# Redesigning a minibinder against HypA

The target was the hydrogenase maturation factor HypA from Bacteroidota.

Target sequence: MHEVSIVRDIIQNLEEHYKDRFSEISTVKIEAGLLCNVQPILIQNAFEALRMEDPKLDNIDLQVVLLPIIAHCKNCDEDFEVKLHKFVCPKCDTPSRDIVQGEELRISSVAFF

Starting binder sequence: MEVEIRLEPNDSGGFTLNVDMHPDPGSSEDVRIARILRFMVREGLETASAEDVARWIRLFLAA

A model of the two together, with the target as the first chain:
């Protein structure tokens, strides 16, 4: 399952980075751009499944935040939010493939007890 | 990358949108564009007609 692999990689990275402090983690926030095709409920379900295998995860609150798609209009030299799957600048109607946000999948913050 | 966009009449009096993509797996741009097109189809068909989604995909590809 795609979401299980994502969460497993996140946990592994946290264990490698924080080592002895991993047990002190209380909250992990991840940011997922809409173009990643990640659904927060499916990520939470995958995390619950991993808790059943690994009690070190029992105290961690995993938070998922979706990021909007932002594209850049070269004609207007401005960024715009892509709405309703339309990759077209609202000012000049020029299509854009210059995506500046919405493809990310990252850990944005880690909090400790 | 070659993209085929087809609108086929369906039994409900509307159209079914089919978008066939052939990304070169060695091209990160092809893979990226294919991912964006899959997003456009999935999200677009929730709120717009197959014809409208096809039009926006063609505009995106022509950009």
């Amino acid at each position: 399952m795609h979401e299980v692999s994502i969460v497993r990689d996140i946990i592994q990275n946290l264990e490698e980075h924080y080592k002895d402090r991993f047990s002190e983690i209380s909250t992990v926030k991840i940011e997922a751009g809409l173009l990643c095709n990640v659904q927060p409920i499916l990520i939470q379900n995958a995390f619950e499944a991993l808790r059943m295998e690994d009690p070190k995860l029992d105290n961690i609150d995993l938070q998922v935040v979706l990021l909007p798609i932002i594209a850049h209009c070269k004609n207007c030299d401005e960024d715009f939010e892509v709405k309703l799957h339309k990759f077209v600048c609202p000012k000049c109607d020029t299509p854009s493939r210059d995506i500046v946000q919405g493809e990310e999948l990252r850990i944005s913050s880690v909090a400790f007890f | 990358m070659e993209v085929e966009i087809r609108l086929e009449p369906n039994d409900s009096g509307g159209f079914t949108l089919n978008v066939d993509m052939h990304p070169d797996p060695g091209s990160s741009e092809d893979v990226r564009i294919a991912r964006i097109l899959r997003f456009m189809v999935r999200e677009g068909l929730e709120t717009a007609s197959a014809e409208d989604v096809a039009r926006w995909i063609r505009l995106f590809l022509a950009a």

All structures and binding effects described here were computed, and none was measured.

## Helix 1 and the target's loops

The first variant, Arg32→Tyr in the binder's helix 1, underperformed the starting design in silico. Arg32 had rested against the target's Glu103 and formed a salt bridge with it, whereas the tyrosine variant could not be placed reliably on the target. Loss of the charge pair was a plausible cause, and the starting design remained the baseline.

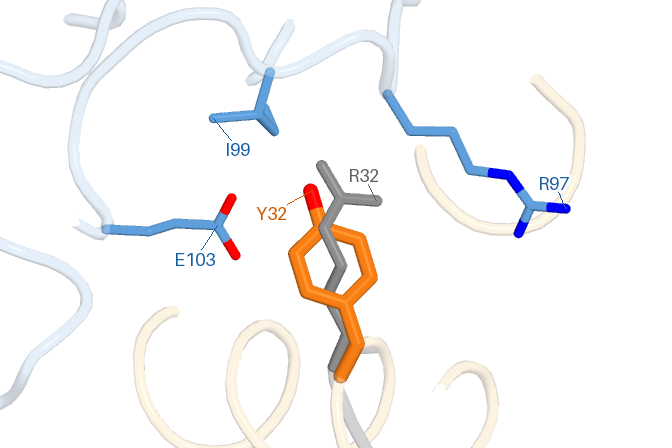
Arg32→Tyr, with the old side chain in gray, the new one in orange and the target's Arg97, Ile99 and Glu103 in blue. These views use one predicted model apiece and draw its polar contacts as dashes; the text goes by what most predictions agree on, which may be fewer bonds.

Glu43→Val, further along helix 1, improved predicted binding. The glutamate had made no lasting contact, but valine packed against the target's Leu84, and the binder's Arg32 also gained contact with the target's Ile99. A small nonpolar side chain probably suited the neighbouring leucine better than a carboxylate, which is costly to remove from water. This variant became the baseline.

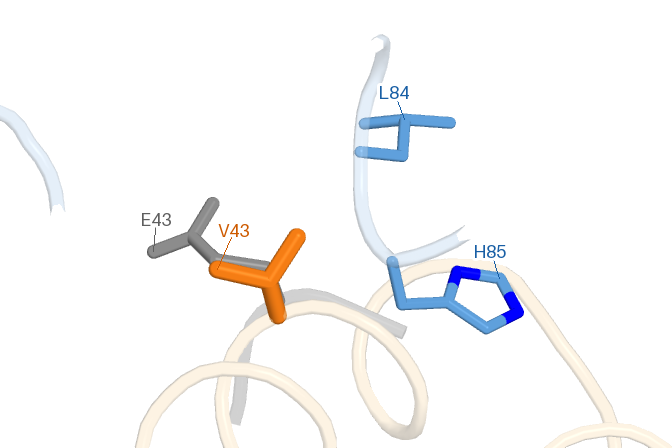
Glu43→Val beside the target's Leu84 and His85.

With Ile33→Val + Met40→Ile, both in helix 1, the modelled interface improved. Residue 33 only grazed the target's Arg97 before and after, and Ile40 lay against the target's His85 and Phe87 as methionine had. The new contacts arose elsewhere: the binder's Glu29 formed a salt bridge with Arg97, and its Ala63 met the target's Ser96. The helices may have settled differently, but neither mutation could be credited alone. Both were carried forward.

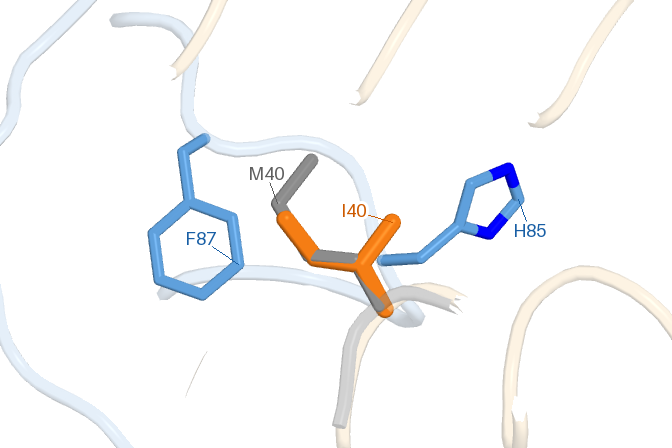
Met40→Ile with the target's His85 and Phe87.

## The faces of the two helices

Leu59→Tyr, in helix 2, reduced predicted binding. Leucine had packed against the target's Pro95. Tyrosine kept that contact, reached the target's Val88 and hydrogen-bonded to the backbone of its Asp93, while the binder's Phe60 gained a backbone hydrogen bond to the target's Arg97. These added contacts did not explain the decline, a reminder that touching more of a target need not help. Leu59 was retained.

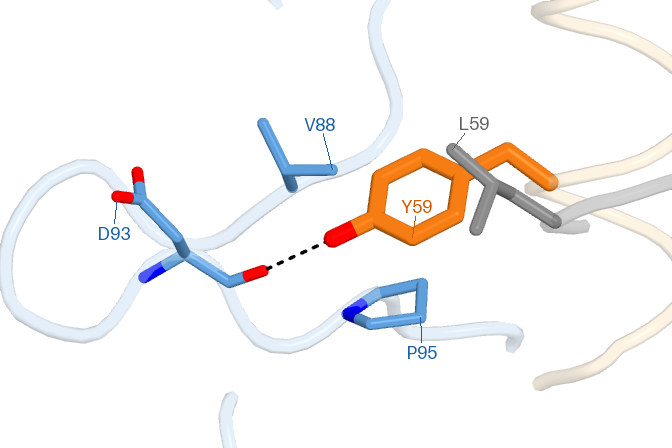
Leu59→Tyr near the target's Val88, Asp93 and Pro95.

Ile40→His, in helix 1, made the binder far less likely to bind, by the model. Isoleucine had covered the target's His85 and Phe87, but with histidine no dependable arrangement of the complex emerged. The polar imidazole ring was presumably a poor match for a site that had accepted the nonpolar methionine and isoleucine. The baseline kept Ile40.

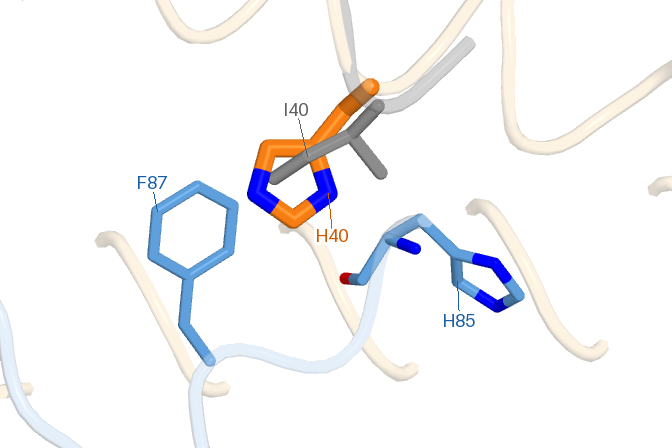
Ile40→His beside the target's His85 and Phe87.

Arg32→Tyr + Trp56→Gln, with a mutation in each helix, left predicted binding about the same. Tyr32 gave up the salt bridge to the target's Glu103, but packed against its Ile99 and Glu103 and hydrogen-bonded to the backbone of its Arg97 and Ile99. Gln56 stayed against the target's His85 and Lys86 while losing Val88. The binder's Asp52 gained a hydrogen bond to His85, and its Phe60 a backbone hydrogen bond to Arg97. The mutations could have been individually neutral or could have cancelled, and the pair was not adopted.

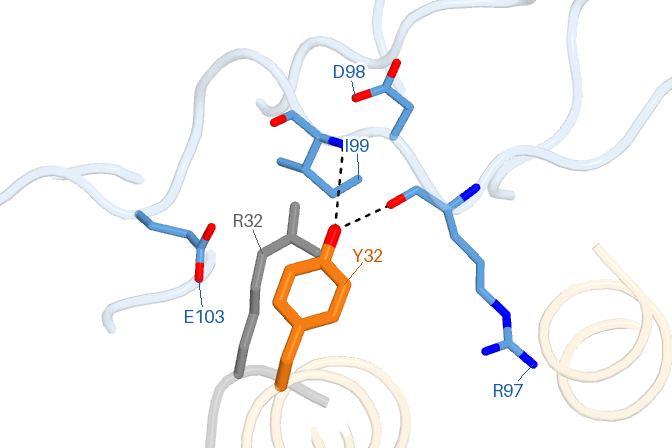
Arg32→Tyr among the target's Arg97, Asp98, Ile99 and Glu103.

The variant Asn18→Thr + Phe39→Tyr performed on a par with the baseline in silico. Residue 18, in the binder's strand 2, had no persistent target contact in either form. In helix 1, Tyr39 preserved the phenylalanine's packing against the target's Leu34, Leu35, Ile69 and Phe87, and it also touched the target's Leu84 and hydrogen-bonded to that residue's backbone. The site appeared to accommodate either ring, with no evident benefit from the hydroxyl. Neither mutation was kept.

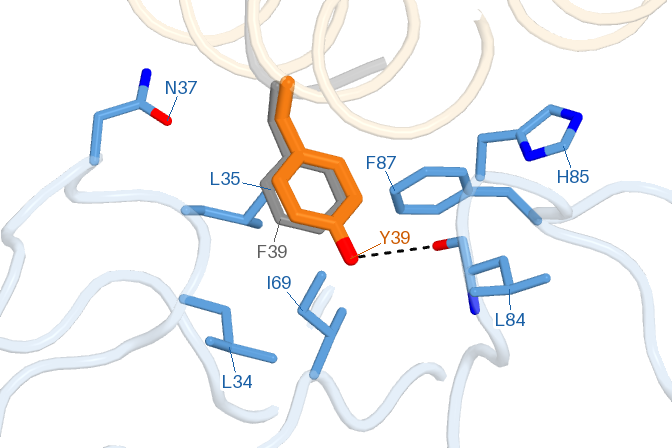
Phe39→Tyr with target residues including Leu34, Leu35, Ile69, Leu84 and Phe87.

Trp56→Gln alone outperformed the baseline in silico. Tryptophan had lain against the target's His85, Lys86 and Val88. Glutamine again retained His85 and Lys86, and the binder's Asp52 again gained its hydrogen bond to His85. A smaller, polar side chain in helix 2 may have fitted this polar stretch of loop better and let Asp52 approach. The result also suggested that Tyr32 had offset this benefit in the earlier pair. Gln56 joined the baseline.

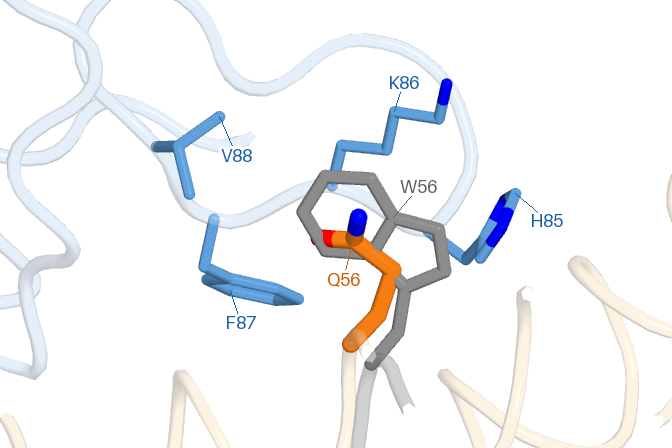
Trp56→Gln alongside the target's His85, Lys86, Phe87 and Val88.

## The nonpolar centre and its surroundings

The modelled interface deteriorated sharply with Phe39→Val + Leu61→Tyr. Phe39 had spanned the target's Leu34, Leu35, Ile69 and Phe87, whereas valine reached only Leu35. Residue 61, in helix 2, kept its backbone hydrogen bond to the target's Arg97. An underfilled hydrophobic site was the likeliest explanation, although a cost from Tyr61 could not be excluded. Both mutations were discarded.

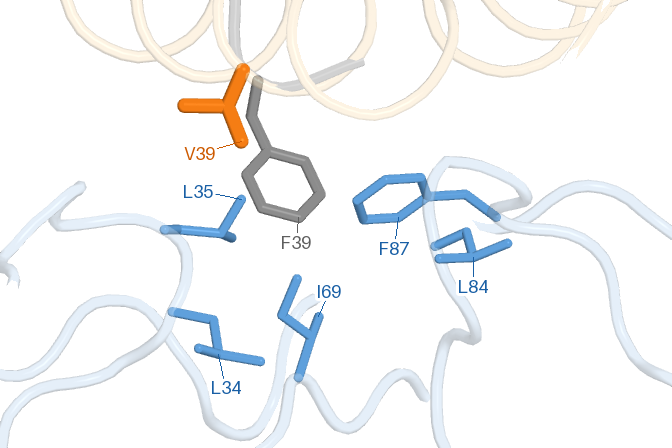
Phe39→Val among the target's Leu34, Leu35, Ile69, Leu84 and Phe87.

Ile40→Met restored the original residue in helix 1, and predicted binding was essentially unchanged. Both side chains packed against the target's His85 and Phe87, and the binder's Val53 now also leaned on His85. Their equivalence hinted that Val33 had contributed to the earlier paired gain, though the baseline had changed since then. Ile40 stayed.

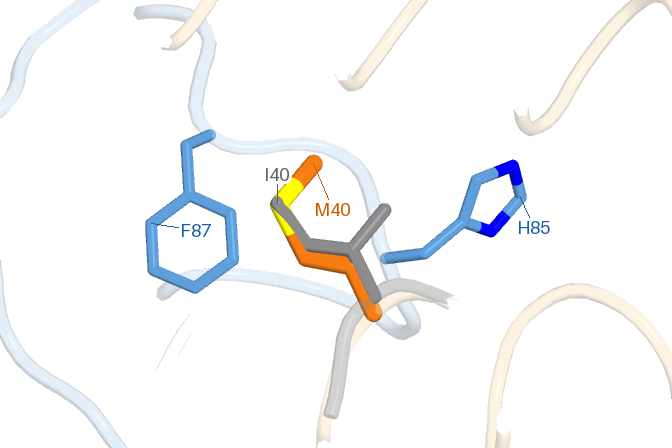
Ile40→Met next to the target's His85 and Phe87.

After Val53→Thr, in helix 2, the binder was about as likely to bind, by the model. Valine and threonine have similar shapes, and each only brushed the target's His85. A hydroxyl probably had little to gain or lose at so marginal a contact, and the baseline stood.

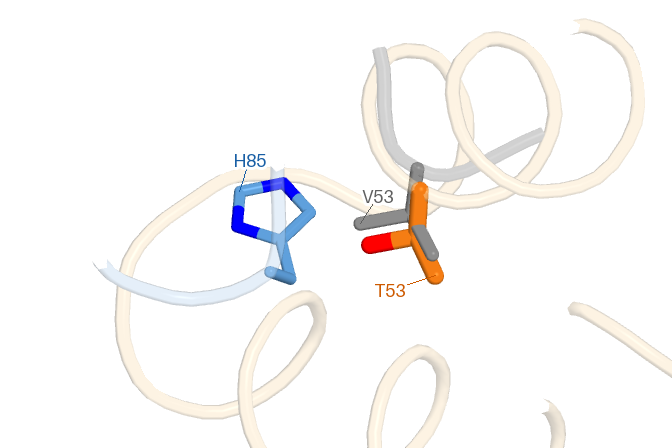
Val53→Thr near the target's His85.

Thr47→Gln + Ala63→Trp greatly reduced predicted binding. At the end of helix 1, Thr47 had skimmed the target's Leu84 and His85, and glutamine packed against Leu84. At the binder's C terminus, tryptophan kept alanine's contacts with the target's Pro95, Ser96 and Arg97 and extended to its Lys74. The binder's Arg32 also gained a hydrogen bond to the backbone of Arg97. Nothing in these contacts accounted for the loss. The bulky indole may have been hard to accommodate, but neither mutation was tested alone, and both were dropped.

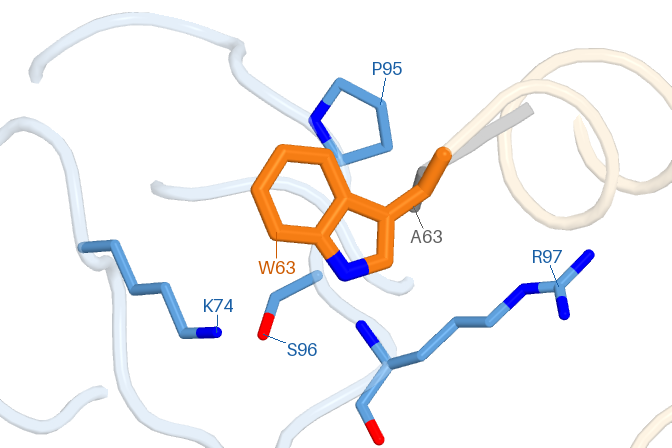
Ala63→Trp with the target's Lys74, Pro95, Ser96 and Arg97.

Ile36→Met, in helix 1, roughly matched the baseline in silico. Isoleucine had touched the target's Leu35 and Phe87, while methionine kept Leu35 and exchanged Phe87 for Ile99. The target's Arg97 lost its salt bridge with the binder's Glu29 but gained a backbone hydrogen bond with the binder's Phe60. These trades apparently balanced, and Ile36 was retained.

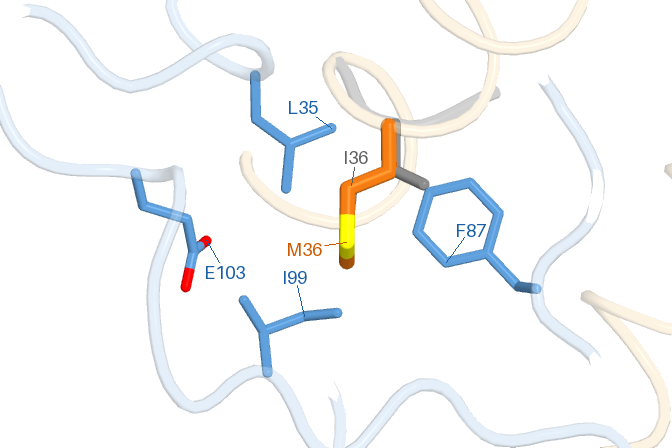
Ile36→Met amid the target's Leu35, Phe87, Ile99 and Glu103.

Phe39→Ile + Leu61→Phe underperformed in silico by a wide margin. Like valine before it, Ile39 touched only the target's Leu35, giving up Leu34, Ile69 and Phe87. The backbone hydrogen bond between binder residue 61 and the target's Arg97 persisted. Hydrophobicity alone therefore seemed insufficient at position 39, where the reach of an aromatic ring probably mattered. However, both variants that removed this ring also placed an aromatic residue at position 61, so the effects could not be separated. The baseline was kept.

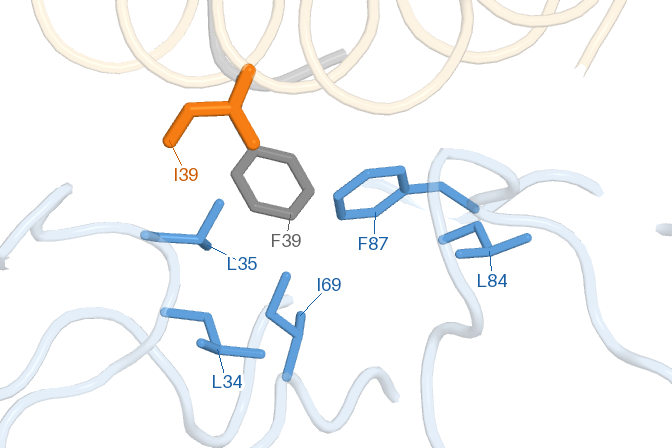
Phe39→Ile with the target's Leu34, Leu35, Ile69, Leu84 and Phe87.

## The rim of the interface

Ala48→Ser, in the loop between the binder's helices, made no appreciable difference to predicted binding. Either residue made only glancing contact with the target's His85, so the added hydroxyl seemed to find no useful partner. The mutation was not carried forward.

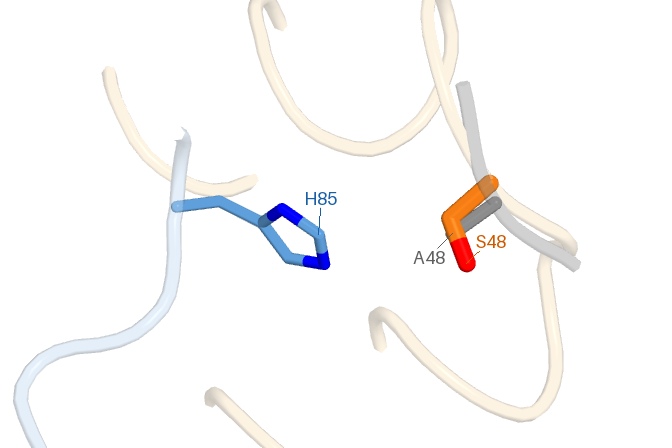
Ala48→Ser near the target's His85.

With Ser28→Glu, at the start of helix 1, the modelled interface was neither better nor worse. Neither side chain engaged the target steadily, and the new charge presumably faced solvent. Ser28 remained.

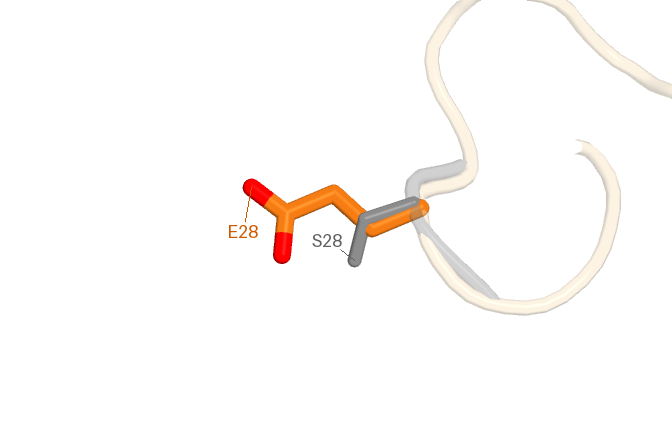
Ser28→Glu, with no target residue close enough to be drawn.

## The interface as a whole

The best design carried Ile33→Val + Met40→Ile + Glu43→Val + Trp56→Gln. It far outperformed the starting design in silico, and its interface was predicted with confidence.

Final binder sequence: MEVEIRLEPNDSGGFTLNVDMHPDPGSSEDVRVARILRFIVRVGLETASAEDVARQIRLFLAA

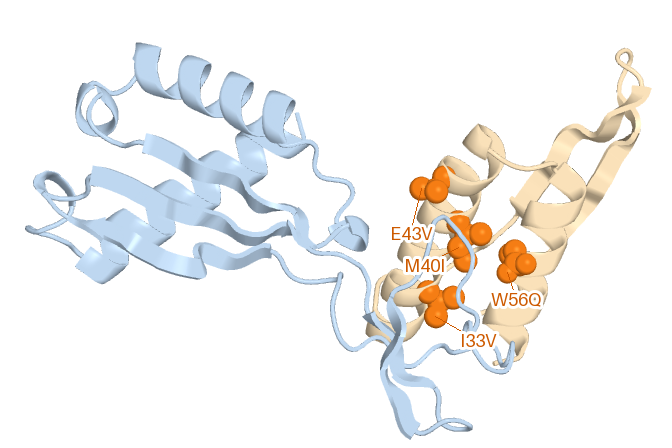
The final complex, with the target in pale blue, the binder in pale orange and the side chains that differ from the start as orange spheres.

The predictions favored a nonpolar face on helix 1, set against the target's Leu34, Leu35, Ile69, Leu84 and Phe87. On the binder, this meant an aromatic ring at position 39, isoleucine or methionine at 36 and 40, and valine rather than glutamate at 43. The binder's Leu59, Phe60 and Ala63 continued the packing across the target's Phe87 and its loop from Pro95 to Arg97.

Around that centre, the favored design used polar side chains. The binder's Arg32 and Glu29 paired with the target's Glu103 and Arg97, respectively, and its Arg42 and Asp52 hydrogen-bonded to the target's Asn37 and His85. At binder position 56, glutamine was preferred to tryptophan. The mutations tried at peripheral positions 18, 28, 48 and 53 offered no evident gain.

The predictions argued against histidine at binder position 40 and tyrosine at 32 or 59. They also disfavored a branched aliphatic residue at 39 combined with an aromatic one at 61, and Gln47 combined with Trp63. Overall, they favored side chains matched to the local shape and polarity of HypA over larger ones that merely added contacts.